Designing a minibinder for the CPS-53 bactoprenol glucosyl transferase homolog

This site asks a binder to handle three kinds of chemistry at once: a strand with backbone groups available for hydrogen bonding, hydrophobic side chains on the neighboring helices, and a scattering of acidic and basic residues. The target is the bacterial bactoprenol glucosyl transferase homolog from prophage CPS-53, and the binder has 70 residues. All structures and outcomes here are computed, not measured.

Target sequence: MKVSLVVPVFNEEETIPVFYKSVREYKPISDYDIEIIFINDGSSDKTESIISSLSLADSNVKAINFTRNFGKEPALFAGLESSTGDVIIPIDVDLQDPIDVIPRLIQRWGKWRRSGFSKAH

Starting binder: QIEIRIRRLGAEDFTEEQAERLERRGIIIFAVPVGGRFIAVLSPAPDISDEELERRARAYAEVIARKAEQ

The predicted pose of the binder on its target:
Amino acid sequence: MKVSLVVPVFNEEETIPVFYKSVREYKPISDYDIEIIFINDGSSDKTESIISSLSLADSNVKAINFTRNFGKEPALFAGLESSTGDVIIPIDVDLQDPIDVIPRLIQRWGKWRRSGFSKAH
Amino acid sequence: QIEIRIRRLGAEDFTEEQAERLERRGIIIFAVPVGGRFIAVLSPAPDISDEELERRARAYAEVIARKAEQ
């Protein structure tokens, strides 16, 4: 199974490396197939070069670059459209959203899949 | 027509510590199953209405469903 983190960013040159490290170093999820999709909403700082470098170094990181700022919602929808995960999680890069809930979300998806919940009478 | 079910995740889905932290931060988590996939949304909106949650969930589901039609 695969998880997609959909991460809109705008002028986040300082937070992106911290976010990326937190996700990859969090042992409870380190063995899952985690796709990280950064959507750069037309940043003017080093955001684009940072996510490009991450994408080159990590085959499970995707970078989508807008040519100008279109807003968080269009960026989010582009990331959702690009996602390939069974579990898709839009998440903020500033780590206000706790990543330690990700294993629980995977467990909930697993329960739904095993129970045949979508095929219930 | 895709039936959309929104499930708010709660006490049975998280540890007591995780649930207390989410409540303290005003974060709700809801899930939207779409075609065997699962969108989990973290919303820092303790004042968000059920109607707004449903509109947001439908919009997300439609993006995923539209891609499947390609």
């Amino acid at each position: 199974m695969k998880v997609s983190l959909v991460v809109p960013v705008f002028n986040e040159e300082e937070t992106i490396p911290v976010f990326y490290k937190s996700v990859r170093e969090y042992k409870p999820i380190s063995d899952y197939d985690i796709e990280i999709i950064f959507i750069n909403d037309g940043s003017s700082d080093k955001t684009e070069s940072i996510i490009s470098s991450l994408s080159l170094a990590d085959s499970n990181v995707k970078a989508i670059n807008f040519t100008r700022n279109f807003g968080k919602e269009p960026a989010l929808f582009a990331g959702l459209e690009s996602s390939t995960g069974d579990v898709i999680i839009p998440i903020d890069v500033d780590l206000q959203d706790p990543i330690d809930v990700i294993p629980r979300l995977i467990q909930r998806w697993g329960k739904w899949r095993r129970s045949g919940f979508s095929k219930a009478h | 027509q895709i039936e959309i079910r929104i499930r708010r995740l709660g006490a049975e889905d998280f540890t007591e510590e995780q649930a207390e932290r989410l409540e303290r931060r005003g974060i709700i988590i809801f899930a939207v199953p779409v075609g065997g996939r699962f969108i989990a949304v973290l919303s820092p909106a303790p004042d968000i209405s059920d109607e707004e949650l449903e509109r947001r969930a439908r919009a997300y589901a439609e993006v995923i469903a539209r891609k499947a039609e390609q």

Every replacement is made in the binder, and each round builds on the best design so far, the current lead.

Round 1. R5E reverses a charge on the binder's first strand, where the arginine rests against target F117. With R5E, predicted binding improves, and this becomes the current lead. E5 has no steady contact in this model, while binder R55 gains a salt bridge to target E73. Less positive charge near target R108 may help, but the contacts do not settle the cause.

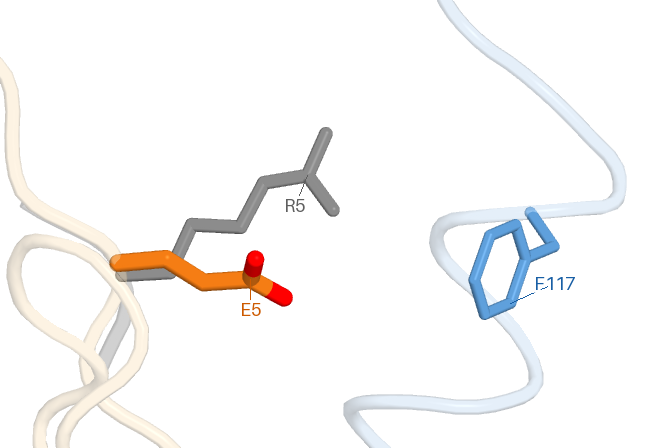
R5E beside target F117, with the old side chain in gray, the new one in orange and target residues in blue. These views use one predicted model apiece and draw its polar contacts as dashes; only those that persist from model to model count as bonds in the text.

Round 2. L22W enlarges a first-helix residue that touches target P98. The way I see it, L22W is a large loss for predicted binding, so leucine stays. W22 reaches target P98, D100 and V101 and hydrogen bonds to D100. The added contacts do not explain the loss, though the indole may be too bulky to fit comfortably.

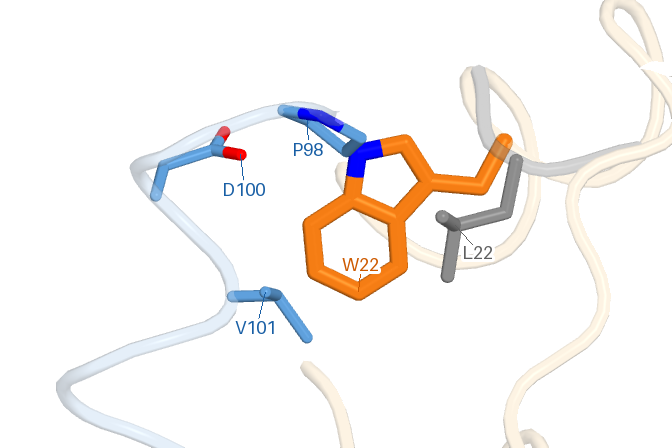
L22W with target P98, D100 and V101.

Round 3. F38L alters the third strand, where F38 pairs its backbone with target D86 and I88 and lays its ring against V87, R108 and W109. Modeling suggests that, upon F38L, the binder gains affinity, and the replacement is kept. L38 preserves the pairing and touches target V87, W109 and W112. The smaller side chain probably fits better beside the two tryptophans.

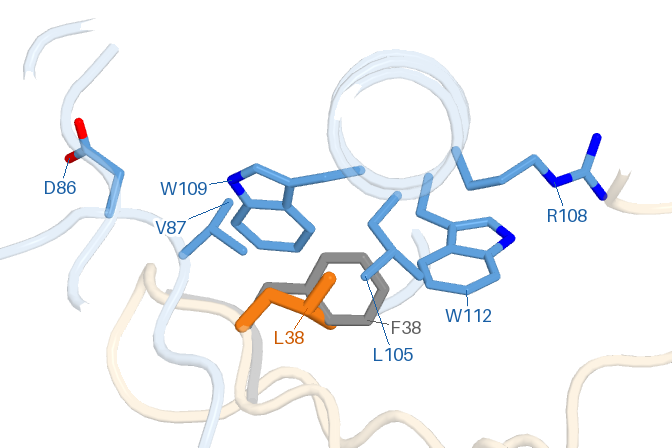
F38L among target D86, V87, L105, R108, W109 and W112.

Round 4. R37K changes a third-strand arginine that hydrogen bonds to target S83 and G85 and touches T84, D86 and I88. Predicted binding after R37K is on par with that of the current lead, which stays. K37 retains only the bond to the target G85 backbone and the D86 contact, suggesting that arginine's wider network adds little.

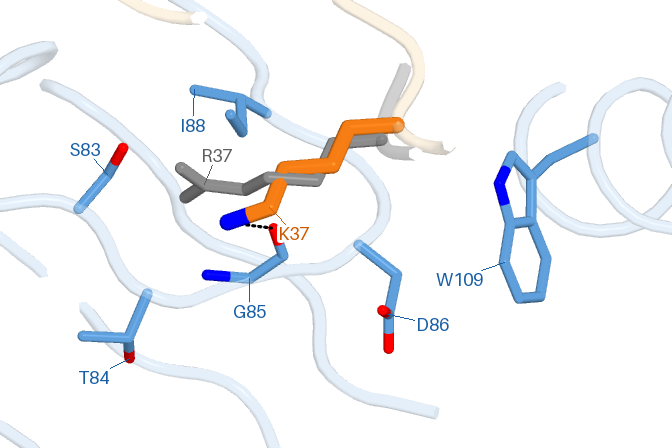
R37K with target S83 through D86, I88 and W109.

Round 5. R21K/I29N/V41L changes three positions: R21 forms salt bridges with target D97 and D100, I29 grazes target V101 and L105, and V41 touches target P90. With this set, predicted binding weakens sharply, and it is dropped. K21 and L41 have no steady partners, and N29 sits against target L105. Lost salt bridges and a polar amide on a hydrophobic surface are both plausible costs.

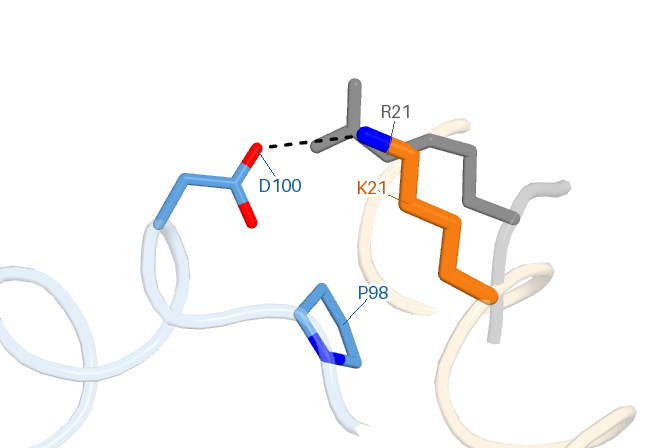
R21K near target P98 and D100, with the old binder laid onto the new pose.

Round 6. In Q18L/I39L/A40I, the original Q18 hydrogen bonds to the target D100 backbone, I39 touches target P90, and A40 pairs with target I88 while touching L105. The way I see it, the trio is a non-event for predicted binding, and the current lead stands. L18 meets target D100 and V101, L39 keeps target P90, and I40 adds target I89. Gains and losses could be cancelling.

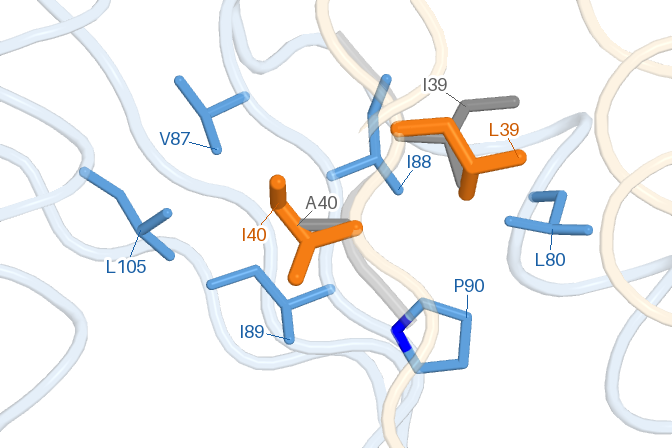
A40I and I39L with target L80, V87 through P90, and L105.

Round 7. P44R replaces a loop proline that has no steady target contact. Modeling suggests that the binder retains about the same affinity, and P44R is not carried forward. R44 forms salt bridges with target D92, D94 and D97 and touches Q96. The cost of desolvating these charges and ordering a flexible side chain may offset the attraction.

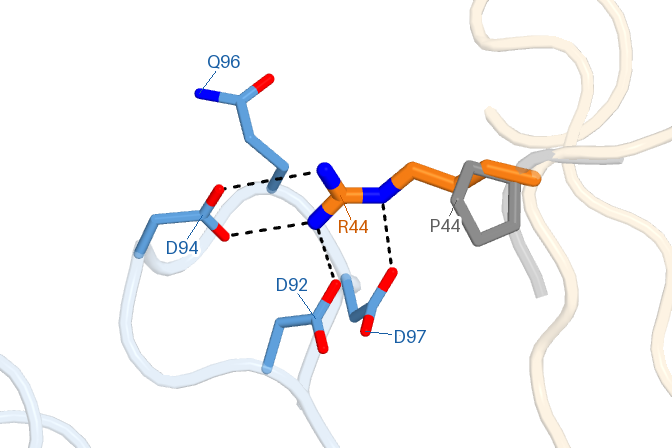
P44R with target D92, D94, Q96 and D97.

Round 8. A40I/L42F/K67R changes the alanine beside target L105, a leucine on target P98, and a lysine that hydrogen bonds to the target backbone at E81 and S83. Predicted binding is worse than that of the current lead, so none is kept. I40 adds target I89, F42 moves to target I89, D97 and V101, and R67 keeps the lysine's bonds. Two enlarged side chains may crowd the paired strands, though neither is isolated here.

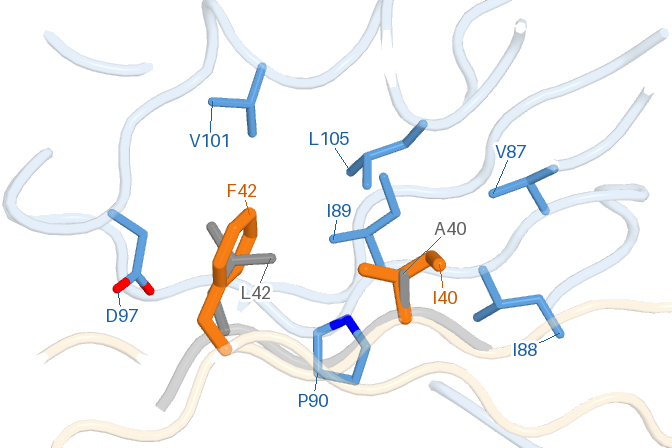
L42F and A40I with target V87 through P90, D97, V101 and L105.

Round 9. A40I now comes alone, at the alanine that pairs with target I88 and touches L105. With A40I, predicted binding weakens greatly, and alanine stays. I40 keeps the pairing and adds target I89, but binder V41 and L42 lose target P90 and P98. The extra bulk probably lifts the neighboring stretch of strand, a cost that companion replacements may have softened in rounds 6 and 8.

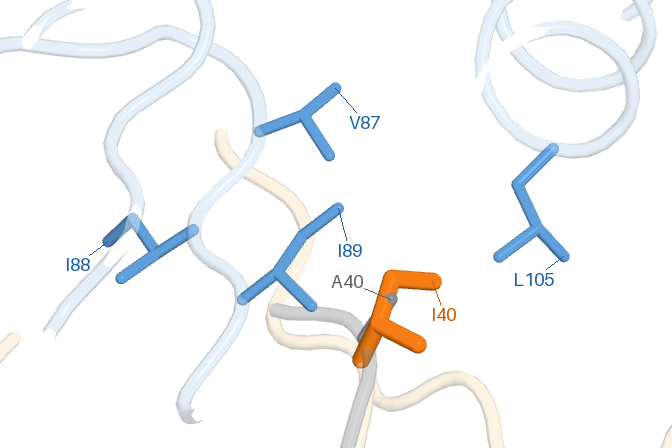
A40I with target V87, I88, I89 and L105.

Round 10. A40V puts a smaller branched residue at the same spot beside target I88 and L105. The way I see it, A40V is a loss for predicted binding, milder than A40I alone, and it is set aside. V40 also adds target I89, while binder V41 loses target P90. The trend from alanine through valine to isoleucine suggests limited room.

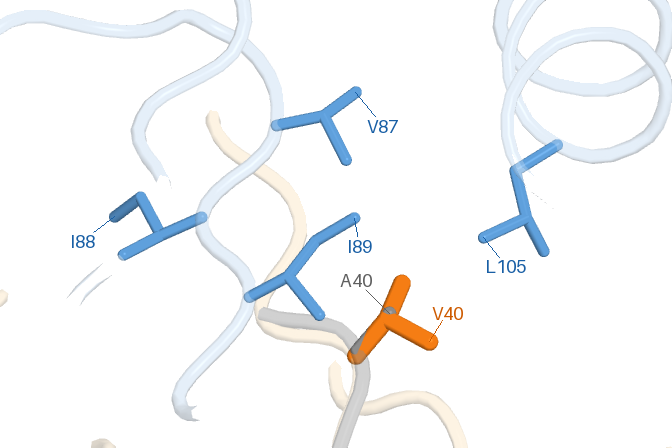
A40V with target V87, I88, I89 and L105.

Round 11. R25W/L38F/Y60F changes an arginine that bridges to target D97, the leucine paired with target D86 and I88, and a tyrosine on target F77 and L80. Modeling suggests that the binder loses much of its affinity, so the current lead stands. The pose shifts, and F38 lies against target F117 without its backbone pairing. W25 meets target D92 and D97, and F60 adds target L76. Lost pairing is a likely cost, but F38 paired normally in the starting design, so it cannot simply take the blame.

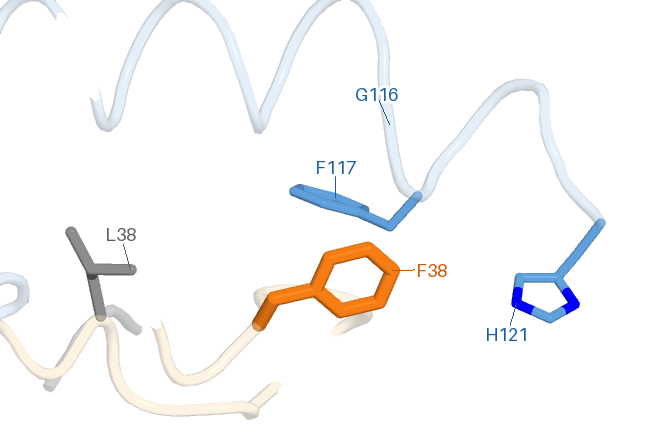
L38F near target G116, F117 and H121, with the old binder laid onto the new pose.

Round 12. I29L reshapes a second-strand residue that only brushes target V101 and L105. Predicted binding after I29L is worse than that of the current lead, and isoleucine stays. L29 settles against target L105, while binder L9 and P33 lose target W112 and W109. Closer contact here may disturb the fit at the tryptophans.

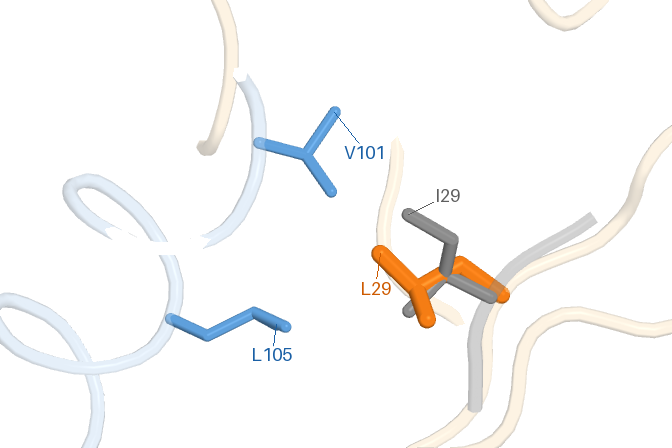
I29L with target V101 and L105.

Round 13. P33G/R37K/I39L changes a proline on target W109 and F117, the arginine bonded to target S83 and G85, and an isoleucine on target P90. With these three, predicted binding improves, and all enter the current lead. G33 only skims the proline's partners, K37 holds target G85 and D86, and L39 touches target I88 as well as P90. R37K was neutral alone and I39L belonged to a neutral set, but P33G has no separate test. The credit goes to the combination, which may let the strands seat better.

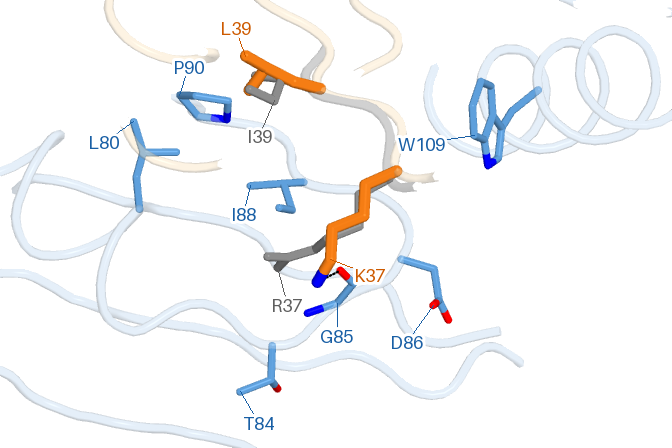
R37K and I39L with target L80, T84 through D86, I88, P90 and W109.

Round 14. L22M/A31Y/P44D changes a leucine on target P98 and V101, an alanine on target W112, and a proline that grazes target K72 and D92. The way I see it, this is a large loss for predicted binding, and it is discarded. M22 scarcely reaches target V101, Y31 meets target R108 instead of W112, and D44 sits near target D92. Charge repulsion and lost hydrophobic contact could both contribute.

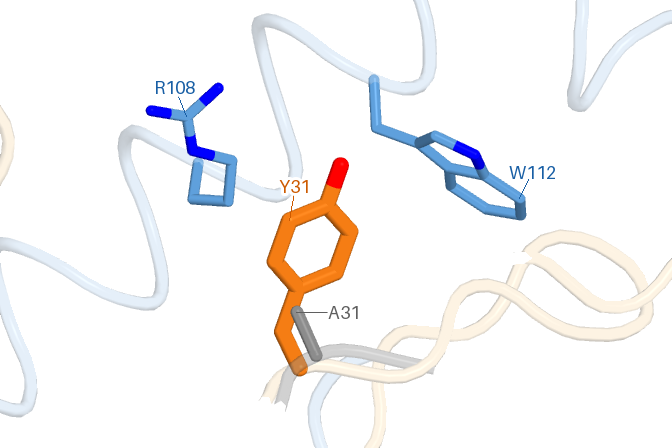
A31Y with target R108 and W112.

Round 15. R7F replaces a first-strand arginine lying against target F117. Modeling suggests that, upon R7F, the binder loses affinity, so arginine stays. F7 contacts target R108 and W112, while binder L9, F14 and L22 lose target W112, L105 and V101, respectively. The ring may win its place at the expense of more useful contacts.

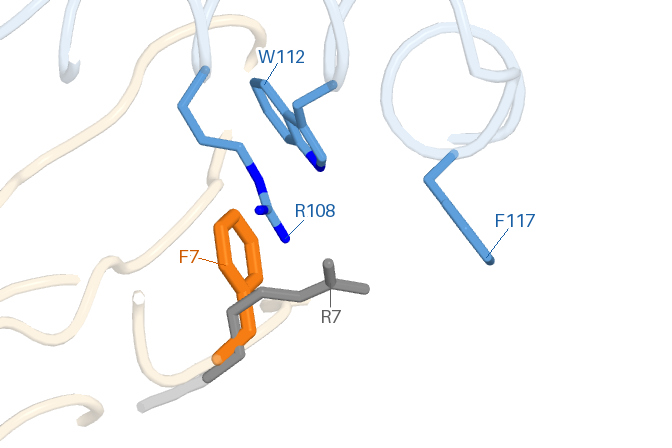
R7F with target R108, W112 and F117.

Round 16. E12W/T15E/Y60N changes two loop residues that brush target R104, plus the tyrosine that now hydrogen bonds to target E73 and touches L76, F77 and L80. Predicted binding is far worse than that of the current lead, which stays. The model cannot place this binder reliably, so its contacts are unknown. Losing the aromatic ring is a plausible cause, but the loop replacements may also matter.

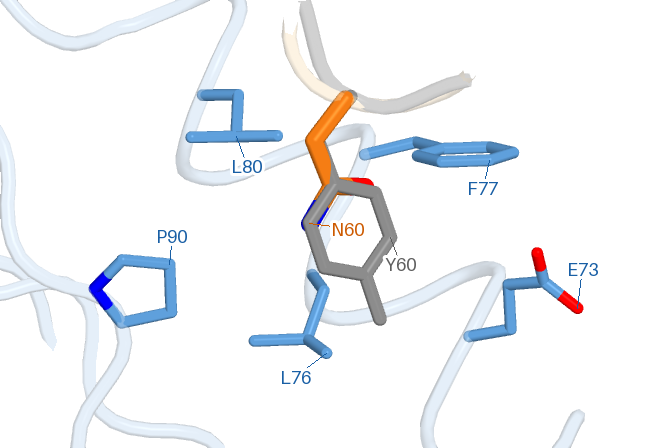
Y60N with target E73, L76, F77, L80 and P90.

Round 17. E5Q removes the charge from a glutamate that now touches target F117 and hydrogen bonds to the S118 backbone. With E5Q, predicted binding holds steady, and glutamate stays. Q5 keeps target F117 but loses the hydrogen bond. This suggests that the gain in round 1 owes more to removing arginine than to adding a negative charge.

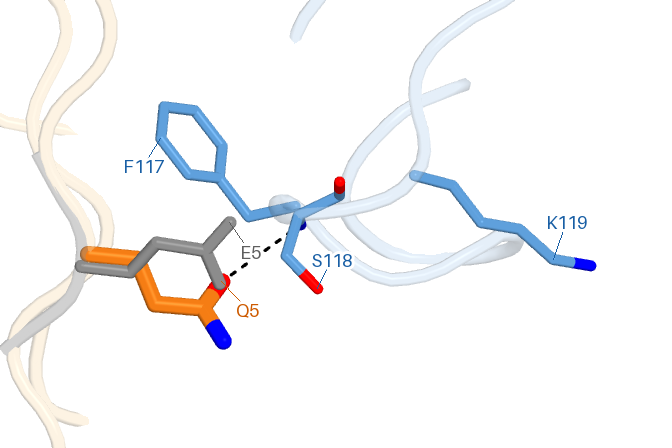
E5Q with target F117, S118 and K119.

The best design overall comes from round 13 and carries R5E/P33G/R37K/F38L/I39L. It is predicted to bind far better than the starting binder, and its interface is modeled with confidence.

Final binder: QIEIEIRRLGAEDFTEEQAERLERRGIIIFAVGVGGKLLAVLSPAPDISDEELERRARAYAEVIARKAEQ

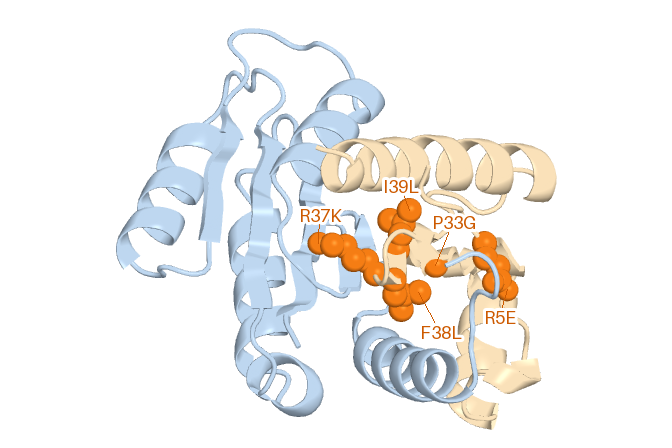
The whole final complex, with the target in pale blue, the binder in pale orange and side chains that differ from the start as orange spheres.

The predictions favor a binder whose third strand pairs with the target backbone at D86 and I88 through positions 38 and 40. Leucine is preferred to phenylalanine at binder position 38, beside target V87 and W109, and alanine to valine or isoleucine at 40. An aliphatic residue at binder position 39 covers target I88 and P90, and either lysine or arginine serves at 37.

On one flank, the favored design sets Y60 and V63 against target F77 and L80, with R56 and R66 bridging to target E73 and E81. On the other, binder F14 and L22 cover target P98, V101 and L105, while binder D13 and R21 bridge to target R108 and D100. Most of these contacts have no individual test. Single replacements in the binder favor glutamate or glutamine at 5, arginine over phenylalanine at 7, leucine over tryptophan at 22, and isoleucine over leucine at 29.

The predictions disfavor extra bulk at binder positions 22 and 40, even when it adds contacts. Less certainly, because the evidence comes from combined replacements, they also disfavor breaking the strand pairing, losing the binder's R21 salt bridge or Y60 ring, and placing an acid beside target D92.